# Mutating an antibody Fv against a DUF2007 domain-containing protein

The target was a DUF2007 domain-containing protein from a Flavobacteriales bacterium.

Target sequence: MNANWAIVYFSTSLHKITLVKSLLEGSEIDAIILNKQNSVYPSLNFEVNIELFVHSDNVIKAKHLIKKNQL

Starting Fv, with VH and VL each numbered sequentially: VH: EVQLVESGGGVVQPGGSLRLSCAVSGFTVSSASMHWVRQAPGKGLDWVSLISANGGKTYYADSVKGRFTISRDSSKNSLYLQMNSLRTEDTALYYCAKDLGLKSGSKSGAIAIWGQGTMVTVSS VL: DIQMTQSPSSLSASVGDRVTITCRASQSIYAFLNWYQQKPGKAPKLLIYVADRLQSGVPSRFSGSGSGTDFTLTISSLQPEDFATYYCQQSYSNPSTFGPGTKVDIK

Predicted structure:
Amino acid sequence: MNANWAIVYFSTSLHKITLVKSLLEGSEIDAIILNKQNSVYPSLNFEVNIELFVHSDNVIKAKHLIKKNQL
Amino acid sequence: EVQLVESGGGVVQPGGSLRLSCAVSGFTVSSASMHWVRQAPGKGLDWVSLISANGGKTYYADSVKGRFTISRDSSKNSLYLQMNSLRTEDTALYYCAKDLGLKSGSKSGAIAIWGQGTMVTVSS
Amino acid sequence: DIQMTQSPSSLSASVGDRVTITCRASQSIYAFLNWYQQKPGKAPKLLIYVADRLQSGVPSRFSGSGSGTDFTLTISSLQPEDFATYYCQQSYSNPSTFGPGTKVDIK
């Protein structure tokens, strides 16, 4: 199976995910947030990661940008 | 203004070949990921092929792999689908289409802009 | 390959009704599911991408939801111009695949 999307960042913090998404999109990399956190029972979200996906063609560039910006 | 105009459809016997063309205007064909999608009369949508903006990687549905070839020519700003060893089940309206991708030729897989289609009929 | 199914295959509804169409993938596609509207004799039109993101120019009465294998397209208040066939498409992996379509007729 040839997956078109890969995770490049994850965190339990939506604000960190949003910062990384903004960084990547500022460099014209599409980034998709997949948020599994439960808004009804916030205490259940403590160990649930939010995942940030980019297209497989952009994984190397995305990871480089994340590392360069110490995220 | 973005436009996609397909041509090259027609009637052909099984085992024959056709080359479909898609004239692209409003953007450079190599700057976007491009799709071919087909629809048999009265039937649903059937994804056929993709050529990616970056690197020009090509992908095919299993039903056409080895028989169809997607390509592009930046000098003519055109997308092509070479169809060989045609079968009756390949009868369909063939759409040229542009991927939604934001920029830098990244592909999102969602298909934002479609041509009018060109009809291919494979019958004896 | 990832198989896509849709339910129902067709429906009839009145103007103003809330309409729900479902789409199911044979394995997880996360949120990489797109919705299209097609009117007779016309090319498809993208409505929703990445499960719940509304495409530019699409009326807000259209919405999408779901992740994993189960997805929903909702029309909150059906309008006469919404007579069409609706398709889902997974874009998670190649080959990309479409659902069989849901035909919506207006009474």

All structures and changes in binding described here came from computation, not experiment.

## Round 1: VL Y92F

Variant VL Y92F was predicted to preserve affinity, and the starting Fv remained the working design. In CDR-L3, the tyrosine had rested against target A3 and W5 while its backbone hydrogen-bonded to that of target N4. Phenylalanine kept the A3 contact and the backbone bond but lost W5. Elsewhere, VH K103 and S108 gained hydrogen bonds to target D30 and W5, respectively. The tyrosine hydroxyl appeared dispensable.

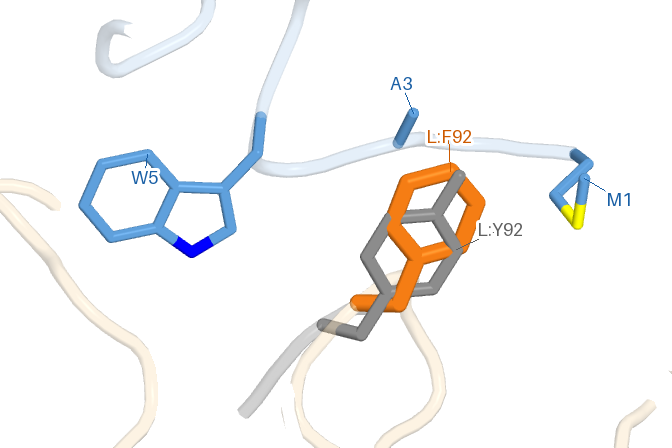
VL Y92F beside target M1, A3 and W5, with the old side chain in gray, the new one in orange and target residues in blue. These views use one predicted model apiece and draw its polar contacts as dashes; some don't hold up in repeat predictions, and the text doesn't count them.

## Round 2: VL F32M

Binding was modelled for VL F32M, which hurt it severely. The CDR-L1 phenylalanine had sat among target W5, I32, L34 and F53, a hydrophobic patch on the target's strands. With methionine, the complex could not be placed reliably, so no new contacts could be read. A flexible chain was probably a poor substitute for a flat, rigid ring on this surface.

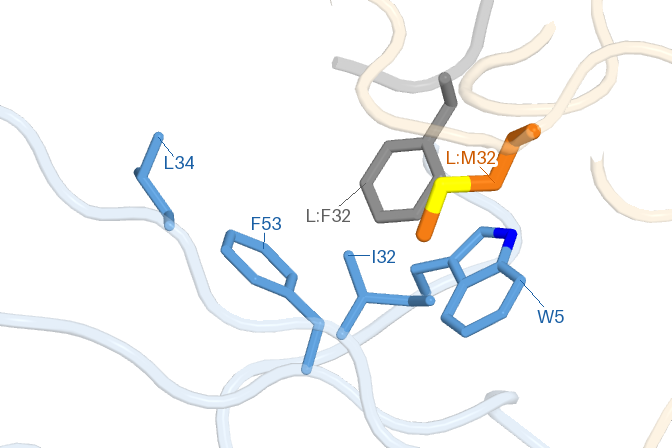
VL F32M with target W5, I32, L34 and F53.

## Round 3: VH S106T

With VH S106T engineered into the Fv, the target was predicted to find it a much tighter partner. The serine, in CDR-H3, had only grazed target D30 and N58. Threonine hydrogen-bonded to target D30 through both backbone and side chain, and lay against D30 and H55.

The surrounding loop adjusted as well. VH K103 and S104 gained backbone hydrogen bonds to target D30, while VH L102 lost its own and reached target W5. VL R53 gave up a bond to the backbone of target I33. Threonine retains the hydroxyl of serine but is branched, which may have steadied the loop around the aspartate. This variant became the working design.

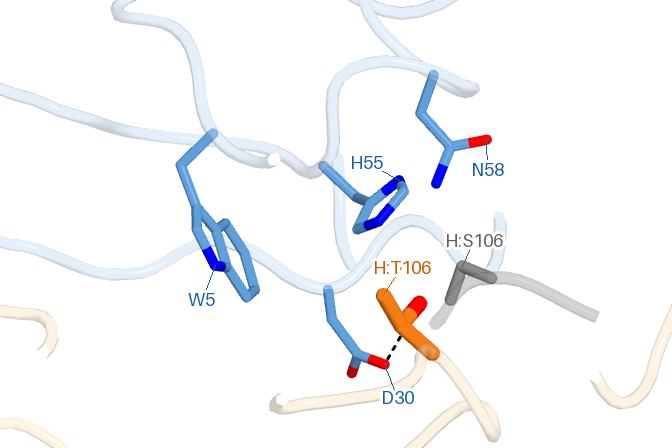
VH S106T with target W5, D30, H55 and N58.

## Round 4: VL F32L/Y92L

VL F32L/Y92L, when placed in the working design, seemed highly unfavorable to predicted binding. The two aromatic residues had shared target W5, with VL F32 also meeting target I32 and F53, and VL Y92 meeting target A3. The double leucine variant gave no trustworthy binding mode. Because both rings were removed together, this round could not apportion the loss.

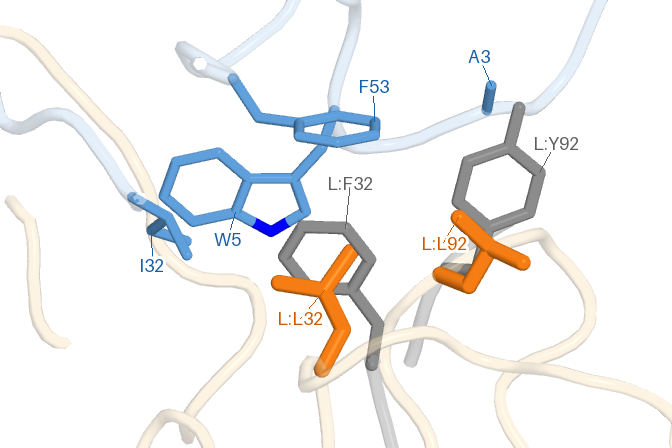
VL F32L/Y92L with target A3, W5, I32 and F53.

## Round 5: VL Y92R

Variant VL Y92R was predicted to lower affinity sharply. Arginine retained the backbone hydrogen bond to target N4 but left A3 and W5. Contact with target L34 shifted from VL Y30 to VL A31 and F32, and VL R53 regained its bond to target I33. Phenylalanine had also lost W5 without penalty, so the likelier cause was the replacement of a ring lying against target A3 by a flexible, charged chain.

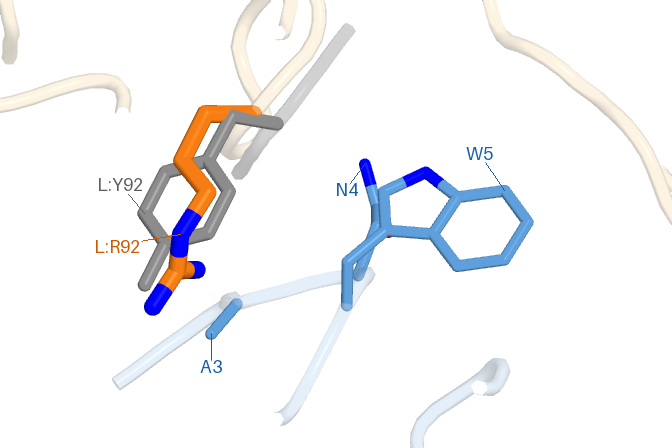
VL Y92R with target A3, N4 and W5.

## Round 6: VL F32L

Binding was computed for VL F32L alone, which weakened it greatly. The ring had contacted target W5, I32 and F53, whereas the leucine variant had no dependable position on the target. This mutation was therefore enough to produce a loss like that of round 4, leaving the effect of VL Y92L unknown. Hydrophobicity alone apparently did not satisfy the site.

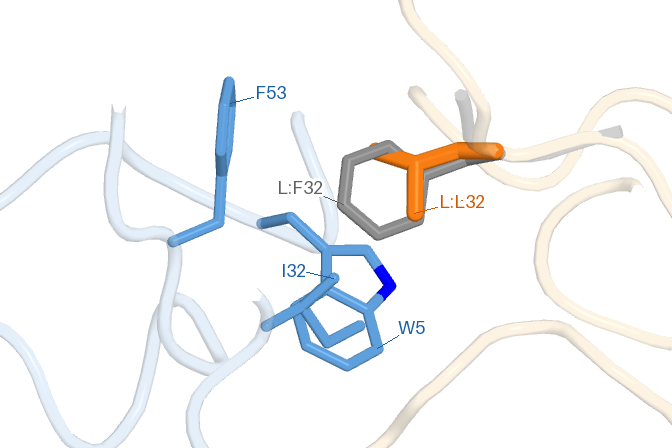
VL F32L with target W5, I32 and F53.

## Round 7: VL Y30D/F32I

An Fv carrying VL Y30D/F32I was expected to be a far looser partner for the target. In CDR-L1, VL Y30 had covered target L34 and F53, adjoining the surface held by VL F32. The variant's binding mode was too uncertain to interpret. A carboxylate would suit that nonpolar surface poorly, but the simultaneous loss of the ring at VL 32 could have explained the result by itself.

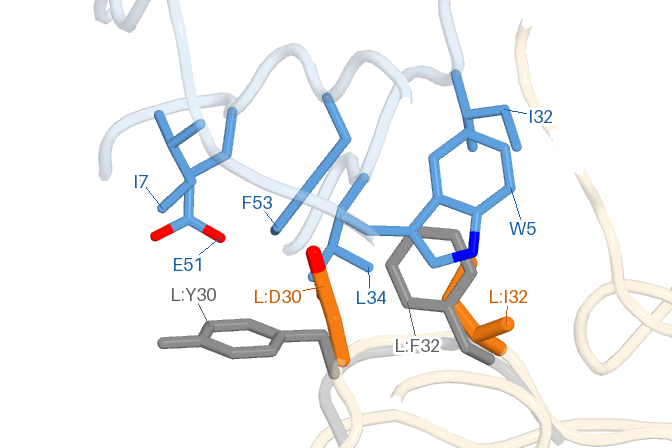
VL Y30D/F32I laid onto the earlier design's pose, with target W5, I7, I32, L34, E51 and F53.

## Round 8: VL A31Y

In the model, VL A31Y appeared strongly unfavorable to binding. The CDR-L1 alanine had just brushed target L34. Tyrosine made fuller contact with that leucine, while VH S104 lost contact with target E28. These changes did not readily explain so large a loss, although a bulky ring between VL Y30 and F32 may have disturbed the fit.

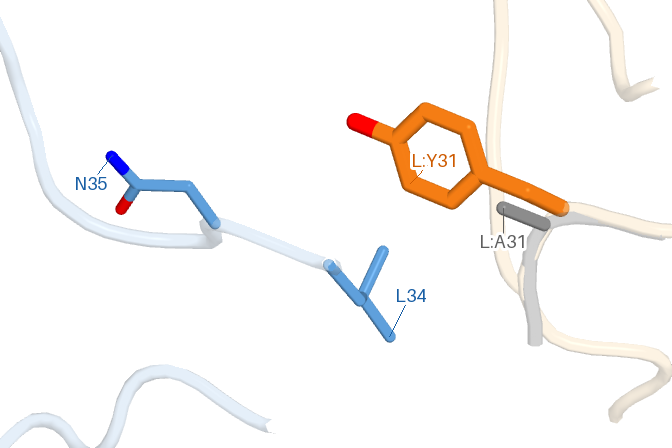
VL A31Y with target L34 and N35.

## Round 9: VH S108Y

Variant VH S108Y was predicted to reduce affinity markedly. The CDR-H3 serine had been in marginal contact with target W5. Tyrosine settled against target I32, and VL A31 and F32 gained contact with target L34. However, VH L102 came away from target W5 and D30, and VH K103 lost its backbone bond to D30. The large side chain probably bought its hydrophobic contact by displacing part of the loop.

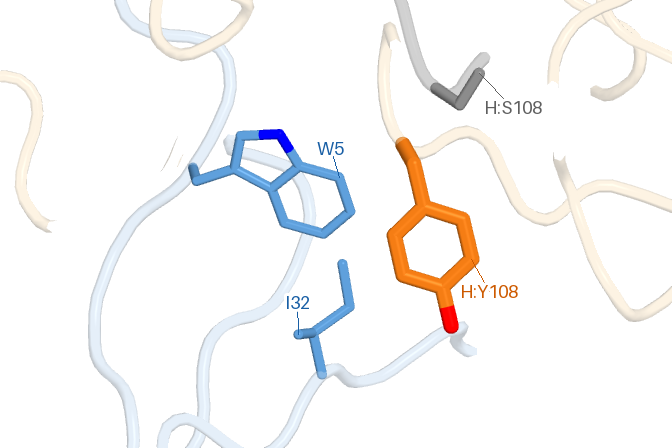
VH S108Y with target W5 and I32.

## Round 10: VH K103T

Binding was evaluated for VH K103T, which was predicted to impair it badly. The CDR-H3 lysine had bonded to target D30 through its backbone. Threonine kept that bond and added one from its side chain, and VL A31 gained target L34. Meanwhile, VH L102 lost target W5 and VH S104 lost target E28. Removing a positive charge near the acidic target residues E28 and D30, or changing the loop's shape, may have outweighed the new hydrogen bond.

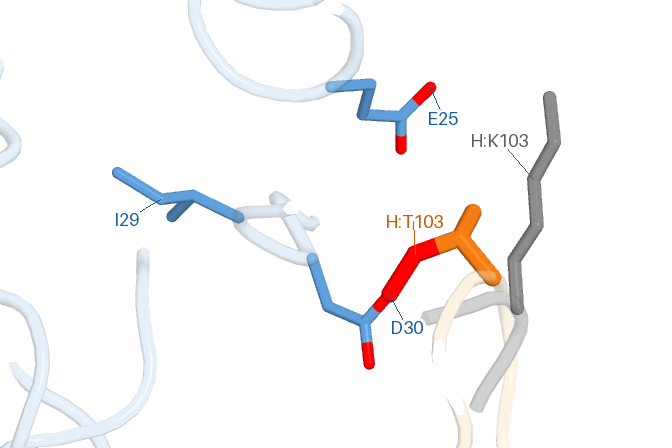
VH K103T with target E25, I29 and D30.

## Round 11: VH K107S

With VH K107S built in, the target was predicted to find the Fv a tighter partner. The CDR-H3 lysine had lain against target H55, hydrogen-bonded to it and formed a salt bridge with target D57. Serine surrendered these interactions and only skimmed target W5 and H55, so the contacts did not explain the gain. Possibly the cost of ordering and desolvating the lysine had exceeded what it returned. The mutation joined VH S106T in the working design.

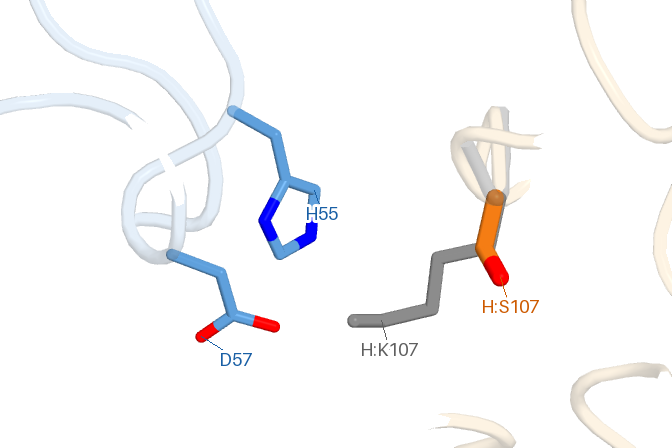
VH K107S with target H55 and D57.

## Round 12: VL Q27G

VL Q27G, introduced into the working design, seemed inconsequential for predicted binding and was not carried forward. The CDR-L1 glutamine had touched target M1, while glycine made no lasting contact. Chain termini are often mobile, which may be why this contact counted for little.

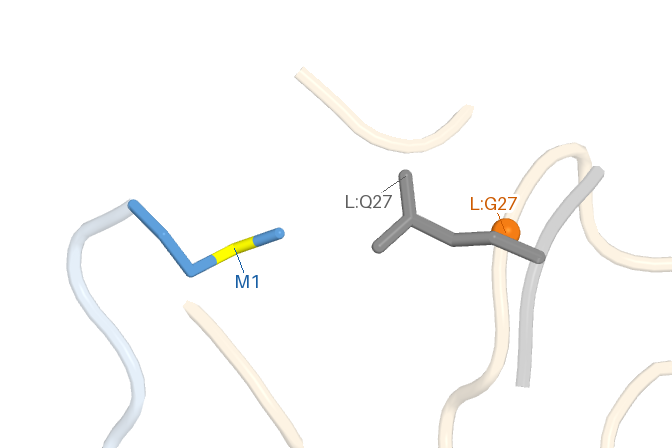
VL Q27G with target M1.

## Round 13: VL Y30N/F32I

Variant VL Y30N/F32I was computed to lower affinity drastically. The two rings had together covered target W5, I32, L34 and F53, and without them no reliable complex emerged. Neutral asparagine thus did not rescue the pairing seen with aspartate in round 7. Both variants contained VL F32I, so neither established the importance of VL Y30 on its own.

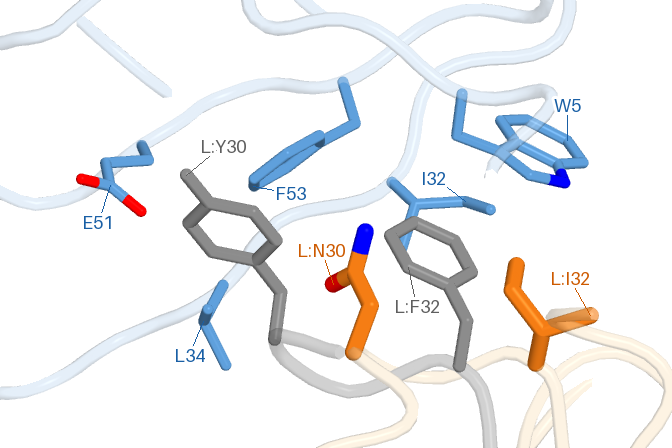
VL Y30N/F32I with target W5, I32, L34, E51 and F53.

## Round 14: VL F32Y

Binding was modelled for VL F32Y, which hurt it substantially. Tyrosine maintained the contacts with target W5, I32 and F53 and extended to L34. VL A31 also gained target L34, while VL I2 lost target M1. The contacts gave little sign of the penalty, but burying a hydroxyl against a nonpolar patch could account for it. Together with the aliphatic replacements, this suggested that the site preferred a ring without a polar tip.

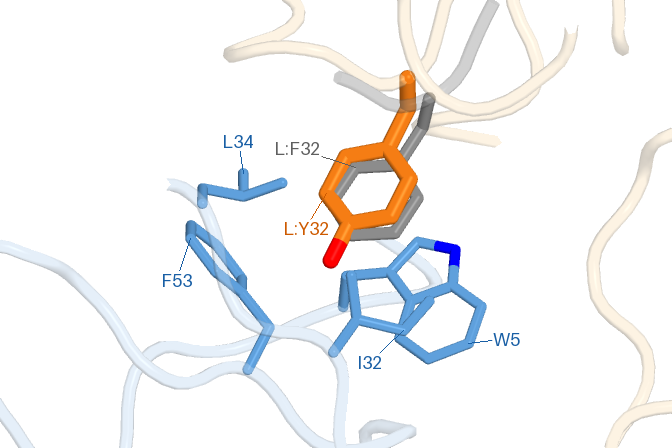
VL F32Y with target W5, I32, L34 and F53.

## Round 15: VH A112D/VL A31P

With VH A112D/VL A31P installed, the Fv was expected to be a tighter partner for the target. Neither alanine nor aspartate at VH 112, in CDR-H3, made persistent contact with the target. Proline at VL 31 turned a glancing contact with target L34 into a snug one. Elsewhere, VH N54 in CDR-H2 gained a hydrogen bond to target D57, and VH T106 reached target W5.

Proline may have stiffened CDR-L1 while meeting the leucine without the bulk of tyrosine. The aspartate could also have acted indirectly, however, and neither mutation was tested alone. Both entered the working design.

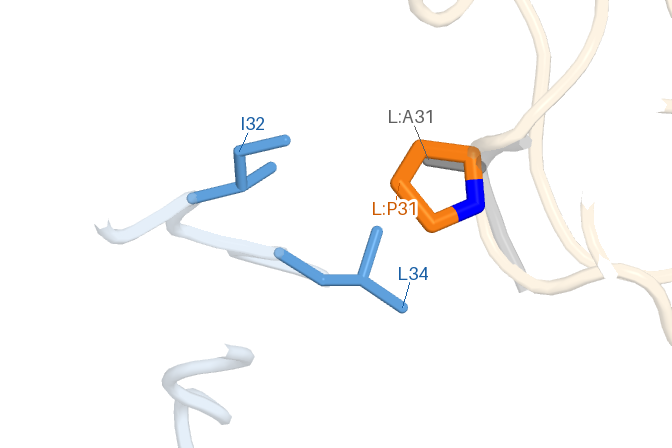
VL A31P with target I32 and L34.

## Round 16: VL N94L

VL N94L, placed in the working design, appeared unfavorable to computed binding. The CDR-L3 asparagine had hydrogen-bonded to target N4 and paired backbone to backbone with target N2. Leucine could keep only the backbone bond. VH N54 also lost its bond to target D57, and contact with target W5 passed from VH T106 to VH L102. The target's N4 seemed better served by a polar neighbor.

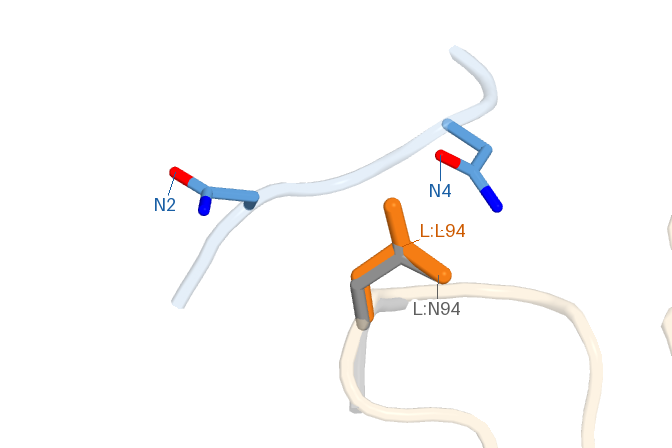
VL N94L with target N2 and N4.

## Round 17: VH L102S/S107I

Variant VH L102S/S107I was predicted to lower affinity steeply. In CDR-H3, serine at VH 102 kept the leucine's contact with target D30 and added H55. Isoleucine at VH 107, replacing a barely engaged serine, met target N4 and formed a backbone hydrogen bond to target H55. VH T106 also bonded to target H55 but lost W5, and VH S104 lost both target E28 and its bond to D30. The loop appeared to have shifted toward the histidine at the expense of its hold on the aspartate, though neither mutation could be singled out.

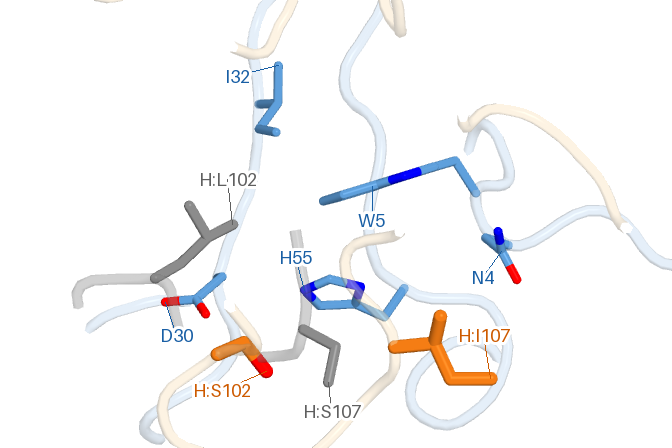
VH L102S/S107I with target N4, W5, D30, I32 and H55.

## The resulting design

The best design combined VH S106T/K107S/A112D with VL A31P. It was predicted to bind much more strongly than the starting Fv, and its interface was modelled with confidence.

Final sequence: VH: EVQLVESGGGVVQPGGSLRLSCAVSGFTVSSASMHWVRQAPGKGLDWVSLISANGGKTYYADSVKGRFTISRDSSKNSLYLQMNSLRTEDTALYYCAKDLGLKSGTSSGAIDIWGQGTMVTVSS VL: DIQMTQSPSSLSASVGDRVTITCRASQSIYPFLNWYQQKPGKAPKLLIYVADRLQSGVPSRFSGSGSGTDFTLTISSLQPEDFATYYCQQSYSNPSTFGPGTKVDIK

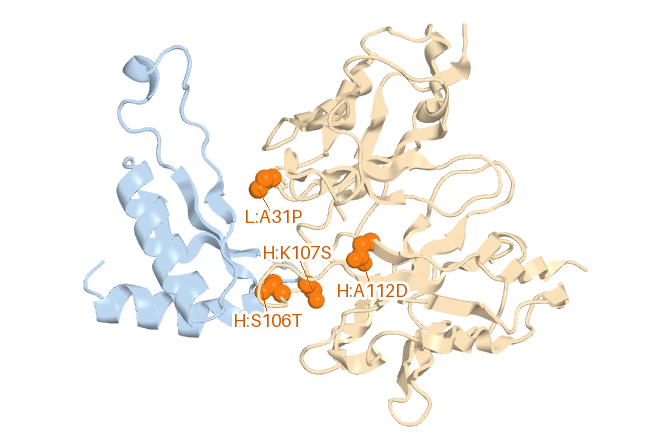
The whole final complex, with the target in pale blue, the binder in pale orange and side chains that differ from the start as orange spheres.

## What the target asked of a binder

On the hydrophobic patch of target W5, I32, L34 and F53, the predictions favored phenylalanine at VL 32, and even tyrosine was a costly substitute. VL Y30 and a compact residue at VL 31 completed the cover, with proline at the latter supported only in combination with VH A112D.

Around target D30, they favored threonine at VH 106 and an undisturbed set of backbone hydrogen bonds from VH 103 to 106. Lysine was preferred to threonine at VH 103, and serine to the larger residues tried at VH 107 and 108. Along target N2 to N4, they favored backbone pairing with CDR-L3, an aromatic ring at VL 92 and a hydrogen-bonding asparagine at VL 94. The contact between VL 27 and target M1 was expendable.

The predictions argued against replacing VL F32, putting arginine at VL 92 or leucine at VL 94, and adding bulky rings at VL 31 or VH 108. New contacts were a poor guide to predicted affinity when they came at the expense of CDR-H3's fit around target E28 and D30.